# Nanobody substitutions against an archaeal glutaredoxin family protein

The target is a glutaredoxin family protein from Candidatus Bathyarchaeota archaeon.

Target sequence: METVIVDGTNTKNKVFLYTLSTCGWCKKLRELLSENSVRYEYMELDKATREDQLEAVEELKARKLPVAFPITVINDETVIQGFKKDELVGALGL

Starting nanobody, numbered sequentially along the chain: QVQLVESGGGLVQVGGSLRLSCVVSGSNFSDASAGWYRQAPGKRREMVADIYIFGLIEYAGSVKGRFTISRDNAKKTSYLQMNNVKPEDTGVYYCRLERFGEYWGQGTQVTVSS

Structure prediction before any mutation:
Amino acid sequence: METVIVDGTNTKNKVFLYTLSTCGWCKKLRELLSENSVRYEYMELDKATREDQLEAVEELKARKLPVAFPITVINDETVIQGFKKDELVGALGL
Amino acid sequence: QVQLVESGGGLVQVGGSLRLSCVVSGSNFSDASAGWYRQAPGKRREMVADIYIFGLIEYAGSVKGRFTISRDNAKKTSYLQMNNVKPEDTGVYYCRLERFGEYWGQGTQVTVSS
């Protein structure tokens, strides 16, 4: 599985992002996290292997989420779809 | 407003071919995943094929090797090429679009006759 870890001093939450490499909103989301020193992991689905893409689609379907990006998963539990700055700030305690 | 209009349905002989089209009006076709679903009388609507925004394609096992989904972003159109059709392919075929919500067409009838 090709994921990238972006280190940071804020480790209060486990943060995982589903993204596309060409997605402007995904870039803005990552900028917000980096501005707040949040440690996070992300995947670029358009560059992932077919097997990883299928696994991600199955995960999203199991959570009853549309396959649309970005998607932020917090502590394996809370999901925020799209770049919703106020919602992200609130959920992450920023 | 997003609208999906299917066309190309009708009668087709067992073993024959048919091509369904779904023309999308409104915004952002190229930013959405597209799909084709079908419903036979008395059965649940089931996935036939999905083509995701990042290029992944999935087919129902019952249609693999016989059906092909494709899209033309310039024409805002998705296609389902149905080859070697069988009686069990009879049903109403719906196109589907997904971008932070889902949209459905009205459906087009496909009837496979012997």

All structures and binding outcomes here are predictions from modeled complexes, not measurements.

## Round 1: Tyr52Ala

Predicted affinity fell with Tyr52Ala in the binder's CDR2. The tyrosine had rested against target Val57 and Val67 and hydrogen bonded to target Lys61. Alanine has neither a ring nor a hydroxyl, which probably explains the loss, though the variant could not be placed reliably.

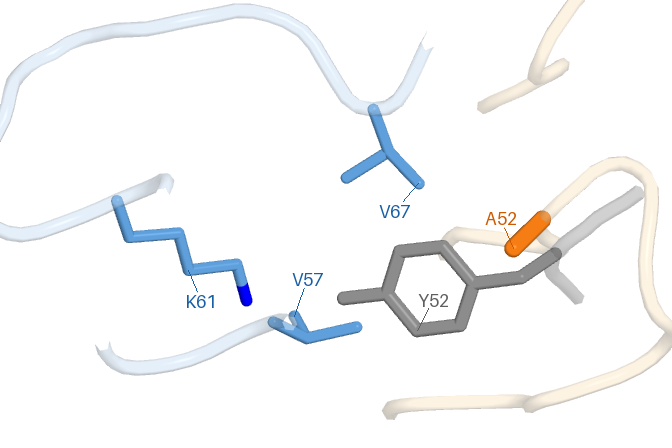
Tyr52Ala near target Val57, Lys61 and Val67, with the old side chain in gray, the new one in orange and target residues in blue. The close-ups each come from a single predicted structure, whose polar contacts are dashed; some don't hold up in repeat predictions, and the text doesn't count them.

## Round 2: Phe54Arg

Phe54Arg, also in CDR2, was far inferior by the score. The phenylalanine had nestled among target Leu20, Leu45, Asp46, Gln53, Val57, Val67 and Phe69. The arginine complex was uncertain, but burying a charge in such a largely nonpolar pocket would likely be costly.

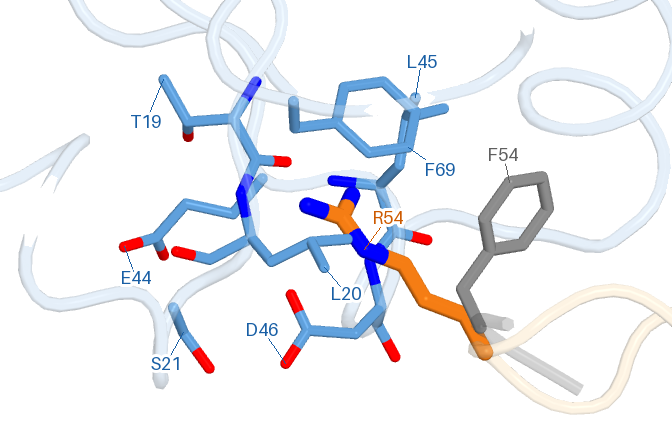
Phe54Arg laid onto the earlier design's pose, near target Leu20, Leu45, Asp46 and Phe69.

## Round 3: Phe54Val

Phe54Val lowered predicted affinity and gave no trustworthy binding pose. Valine is hydrophobic but much smaller than phenylalanine, and presumably could not span the pocket from target Leu20 and Leu45 to Val57 and Val67.

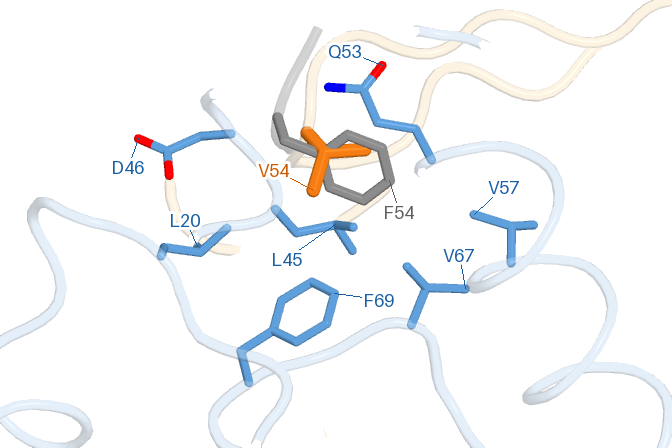
Phe54Val among target Leu20, Leu45, Val57, Val67 and Phe69.

## Round 4: Leu56Lys

Predicted affinity dropped sharply with Leu56Lys. This CDR2 leucine had lain against Arg50, Gln53 and Leu54 on a target helix. Lysine may have weakened that packing while bringing a positive charge near Arg50, although the model settled on no convincing arrangement.

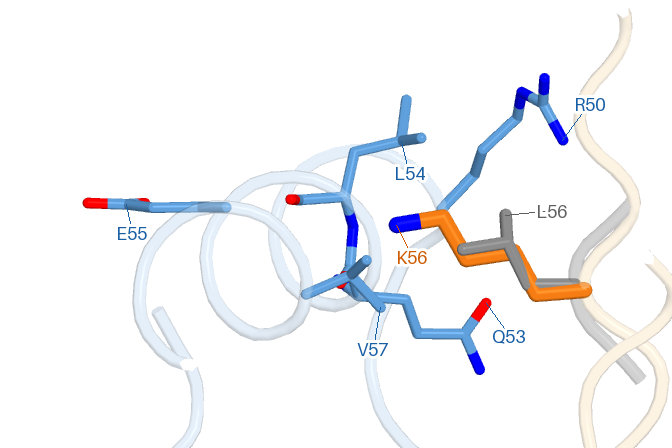
Leu56Lys laid onto the earlier design's pose, beside target Arg50, Gln53 and Leu54.

## Round 5: Glu98Asn

Glu98Asn, in CDR3, was inferior to the baseline by the score. The glutamate had touched target Pro66 and hydrogen bonded to the backbone of target Val67. Asparagine can also form hydrogen bonds but may be too short to make this one; its placement remained uncertain.

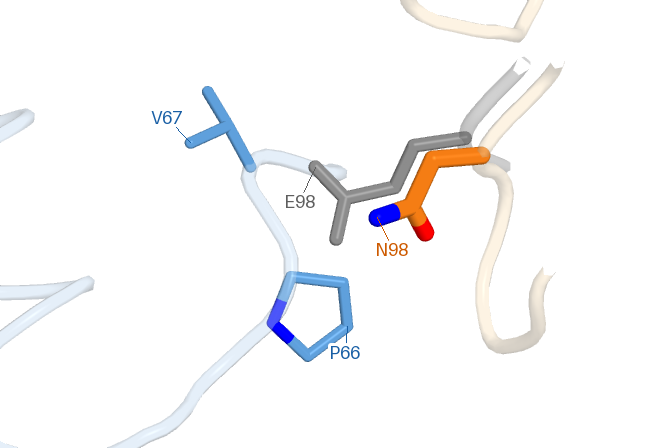
Glu98Asn beside target Pro66 and Val67.

## Round 6: Leu56Ser

Leu56Ser brought a large fall in predicted affinity, with no dependable pose. Serine is uncharged, so repulsion from target Arg50 could not account for both this result and the lysine's. A likelier shared cause was the loss of leucine's branched, nonpolar surface against the helix.

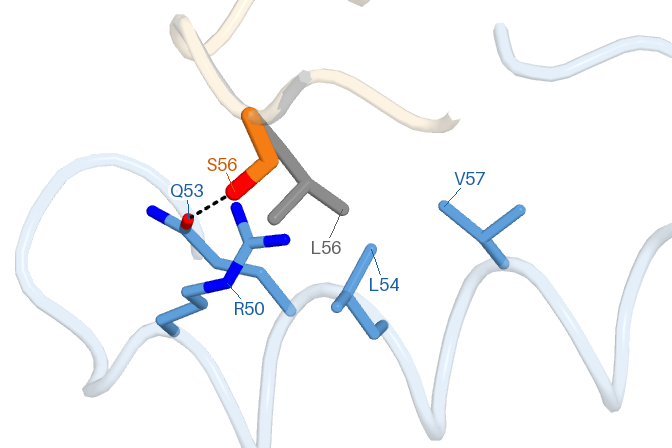
Leu56Ser near target Arg50, Gln53, Leu54 and Val57.

## Round 7: Glu58Phe

With Glu58Phe in CDR2, predicted affinity fell. The binder's glutamate had packed against target Leu54 and formed a salt bridge with target Lys61, while sitting close to the like charge of the target's own Glu58. Phenylalanine gave up the salt bridge, and its rigid ring may have been too bulky, but the complex was too uncertain to tell.

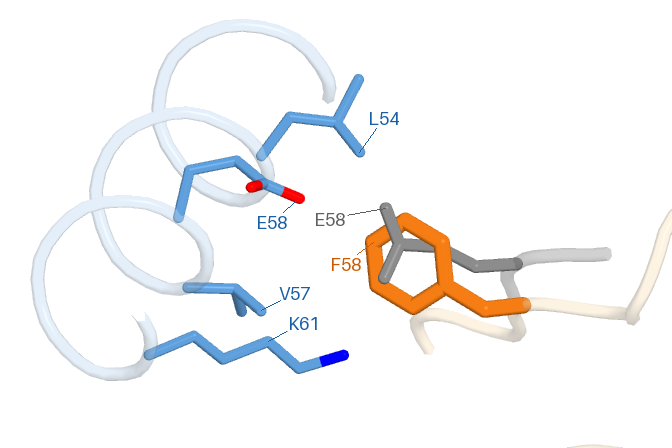
Glu58Phe near target Leu54, Val57, Glu58 and Lys61.

## Round 8: Glu58Gln

Glu58Gln left predicted affinity essentially unchanged, and the baseline stayed. Glutamine kept the contact with target Leu54 and replaced the salt bridge to Lys61 with a hydrogen bond. Relief from the repulsion of target Glu58 may have offset the weaker attraction to the lysine.

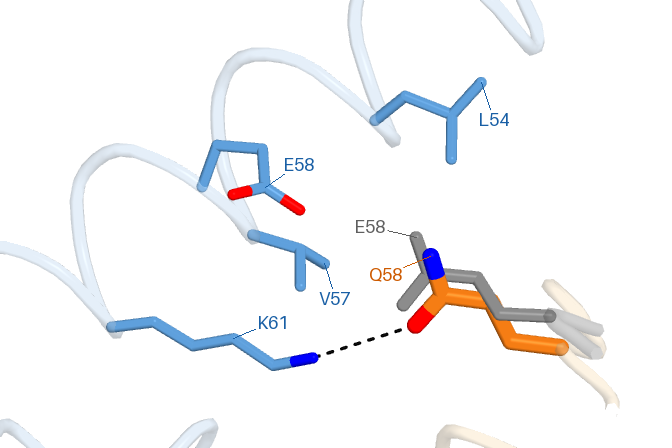
Glu58Gln beside target Leu54, Glu58 and Lys61.

## Round 9: Glu58Leu

Predicted affinity rose with Glu58Leu, which became the new baseline. Leucine packed against target Leu54, with neither the salt bridge to Lys61 nor the repulsion from target Glu58. Since glutamine had also removed the charge without a gain, and phenylalanine had done worse, the benefit probably came from a nonpolar side chain of suitable size and shape.

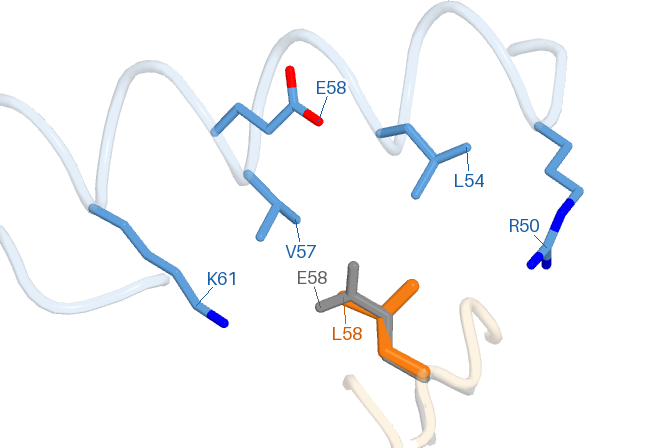
Glu58Leu near target Arg50, Leu54, Val57, Glu58 and Lys61.

## Round 10: Leu56Glu

On the baseline now carrying Leu58, Leu56Glu was far inferior by the score. Glutamate might in principle pair with target Arg50, but no credible complex emerged. Positive, neutral polar and negative replacements had all fared badly, suggesting that this position depended on hydrophobic packing against target Leu54 and the carbon portions of Arg50 and Gln53.

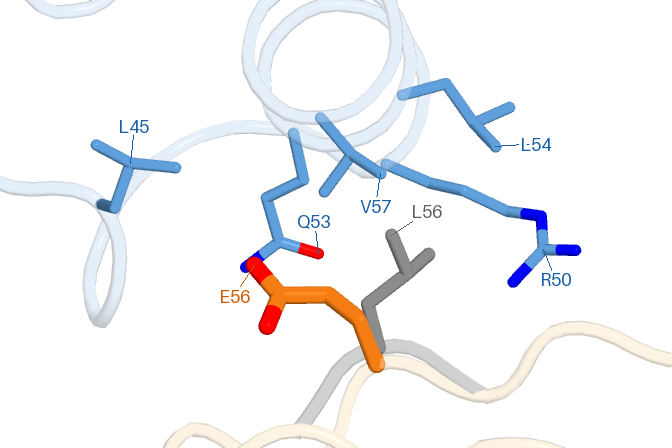
Leu56Glu laid onto the earlier design's pose, near target Arg50, Gln53 and Leu54.

## Round 11: Phe100Tyr

Phe100Tyr, in CDR3, scored about level with the baseline and was not carried forward. Phenylalanine had contacted target Ala68, Phe69 and Gln81. Tyrosine kept Ala68 and Gln81, reached Gly82, and exchanged the packing against Phe69 for a hydrogen bond to its backbone. That bond may only have repaid the cost of drawing a hydroxyl out of water.

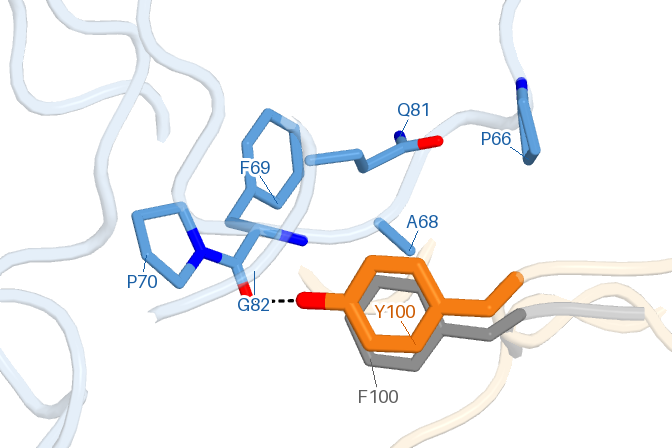
Phe100Tyr beside target Ala68, Phe69, Gln81 and Gly82.

## Round 12: Glu98Leu

Glu98Leu reduced predicted affinity. Leucine still touched target Pro66 and added packing against Val67, but the hydrogen bond to the Val67 backbone disappeared. The extra nonpolar contact apparently could not make up for it.

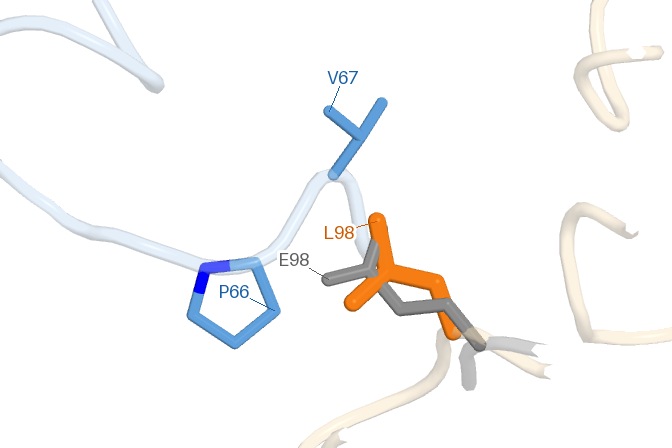
Glu98Leu against target Pro66 and Val67.

## Round 13: Tyr52Asp

Predicted affinity fell steeply with Tyr52Asp, and the binding geometry became unreliable. Aspartate's charge could complement target Lys61, but its side chain is much shorter than tyrosine's. Like alanine, it removed the ring covering target Val57 and Val67, and placing a charge beside those valines may have deepened the loss.

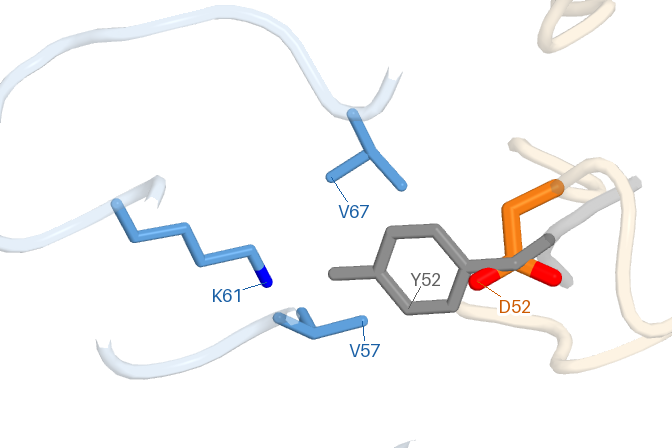
Tyr52Asp near target Val57, Lys61 and Val67.

## Round 14: Glu98Gly

By the score, Glu98Gly was inferior. Glycine only grazed target Val67, losing both the hydrogen bond and the packing against Pro66. Elsewhere, binder Ile53 lost contact with target Phe69. Together with asparagine and leucine, this suggested that position 98 needed both reach and a hydrogen bond acceptor.

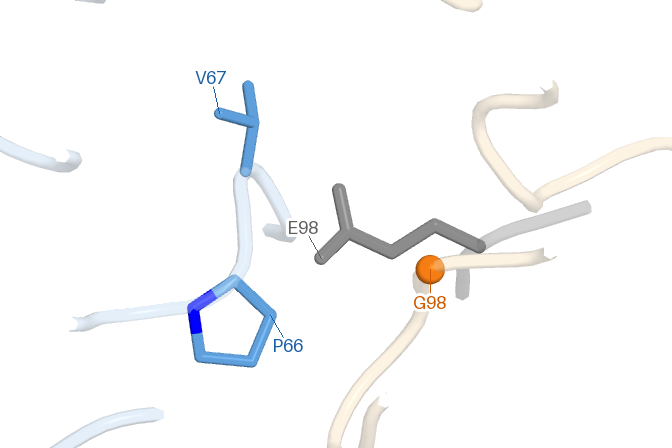
Glu98Gly near target Pro66 and Val67.

## Round 15: Phe54Tyr

Phe54Tyr caused a large drop in predicted affinity. Tyrosine adds only a hydroxyl to the original ring, yet the variant had no convincing pose. The pocket lined by target Leu20, Leu45, Val57, Val67 and Phe69 may have lacked room for that group, or a well-placed polar partner.

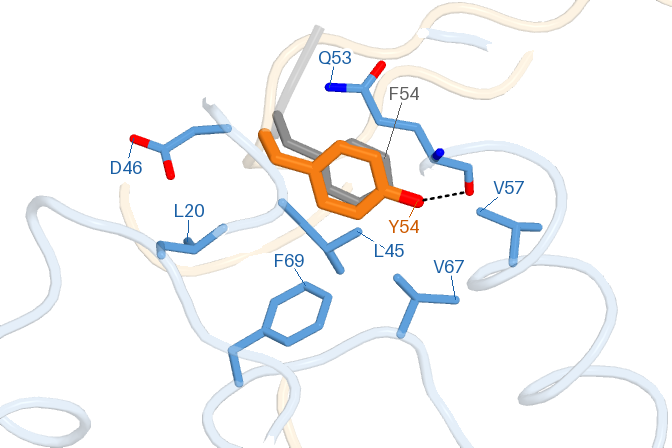
Phe54Tyr among target Leu20, Leu45, Asp46, Gln53, Val57, Val67 and Phe69.

## Round 16: Phe54Leu

Phe54Leu was far inferior by the score, again without a reliable complex. As with valine, hydrophobicity alone was not enough, which suggested a pocket fitted to a flat phenyl ring. The contacts did not explain why leucine cost more than the smaller valine had.

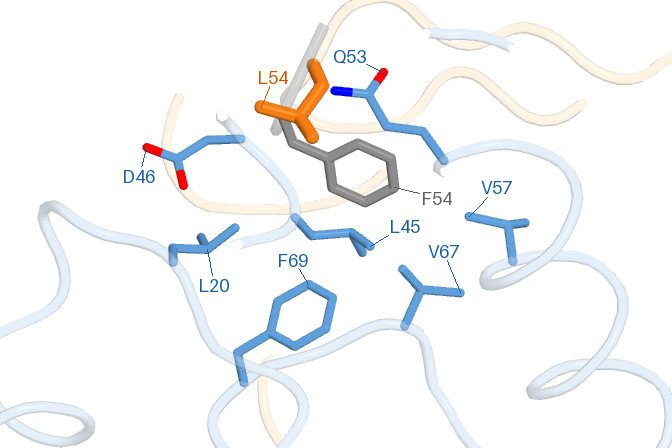
Phe54Leu among target Leu20, Leu45, Val57, Val67 and Phe69.

## Round 17: Ser33Asn

Ser33Asn, in CDR1, raised predicted affinity and joined Leu58 in the baseline. Serine had only brushed target Val67, whereas the longer asparagine hydrogen bonded to its backbone. Binder Ile53 lost its packing against target Phe69, but the new bond apparently outweighed that.

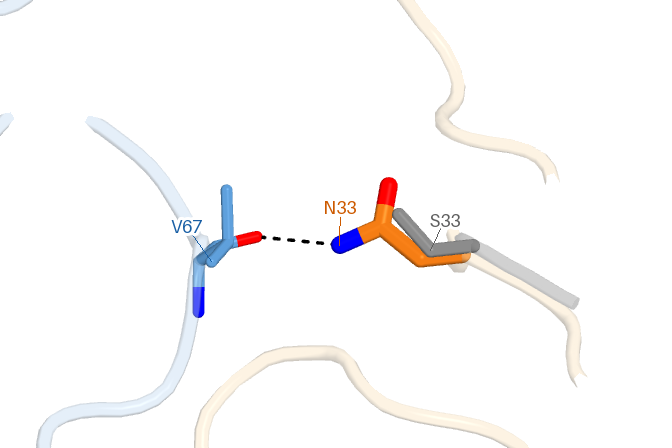
Ser33Asn beside target Val67.

## Round 18: Arg99Asn

Arg99Asn, in CDR3, was superior by the score and was kept. Arginine had made glancing contact with target Pro66, Val67 and Ala68, and asparagine only skimmed Pro66 and Ala68. No new interaction accounted for the gain. Shedding a long, charged side chain that did little at the interface may have helped.

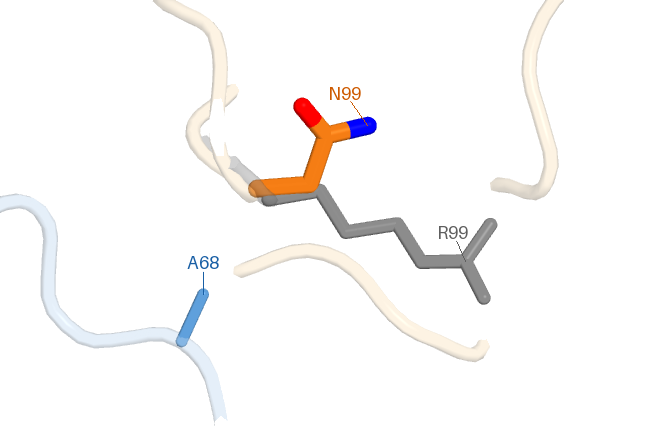
Arg99Asn near target Ala68.

## The final design: Ser33Asn/Glu58Leu/Arg99Asn

The best design overall combined Ser33Asn/Glu58Leu/Arg99Asn. Its predicted affinity was far higher than the starting nanobody's, and its interface was modeled with confidence.

Final sequence: QVQLVESGGGLVQVGGSLRLSCVVSGSNFSDANAGWYRQAPGKRREMVADIYIFGLILYAGSVKGRFTISRDNAKKTSYLQMNNVKPEDTGVYYCRLENFGEYWGQGTQVTVSS

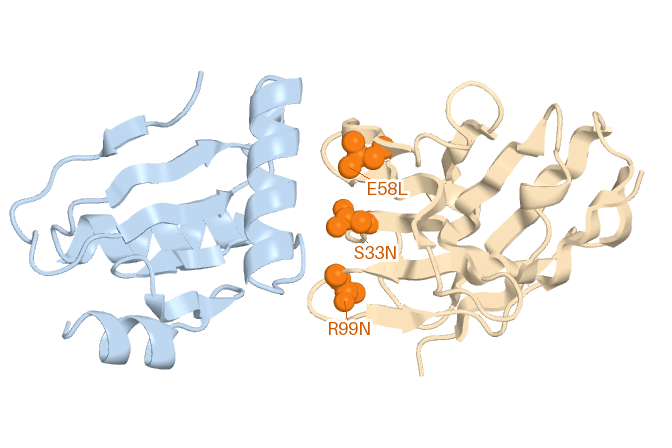
The whole final complex, with the target in pale blue, the binder in pale orange and the side chains that differ from the start as orange spheres.

## What this target wants from a binder

The predictions favor a hydrophobic core built from CDR2. Binder position 54 preferred phenylalanine, filling the pocket around target Leu20, Leu45, Val57, Val67 and Phe69. Tyr52 covered the two valines and bonded to target Lys61, which also formed a salt bridge with binder Asp50 in the final model. Leucines at positions 56 and 58 suited the helix surface around target Leu54.

Along the target loop from Pro66 to Phe69, the predictions favor polar side chains long enough to hydrogen bond to the Val67 backbone: asparagine at binder position 33 and glutamate at 98. Position 100 accepted either phenylalanine or tyrosine against target Ala68 and Gln81, while the lightly engaged position 99 did better with asparagine than arginine.

The predictions argue against small or charged replacements for binder Tyr52, polar or charged residues at 56, phenylalanine at 58, and shorter or nonpolar residues at 98. They also argue against replacing Phe54, where even close relatives such as tyrosine and leucine sharply lowered predicted affinity.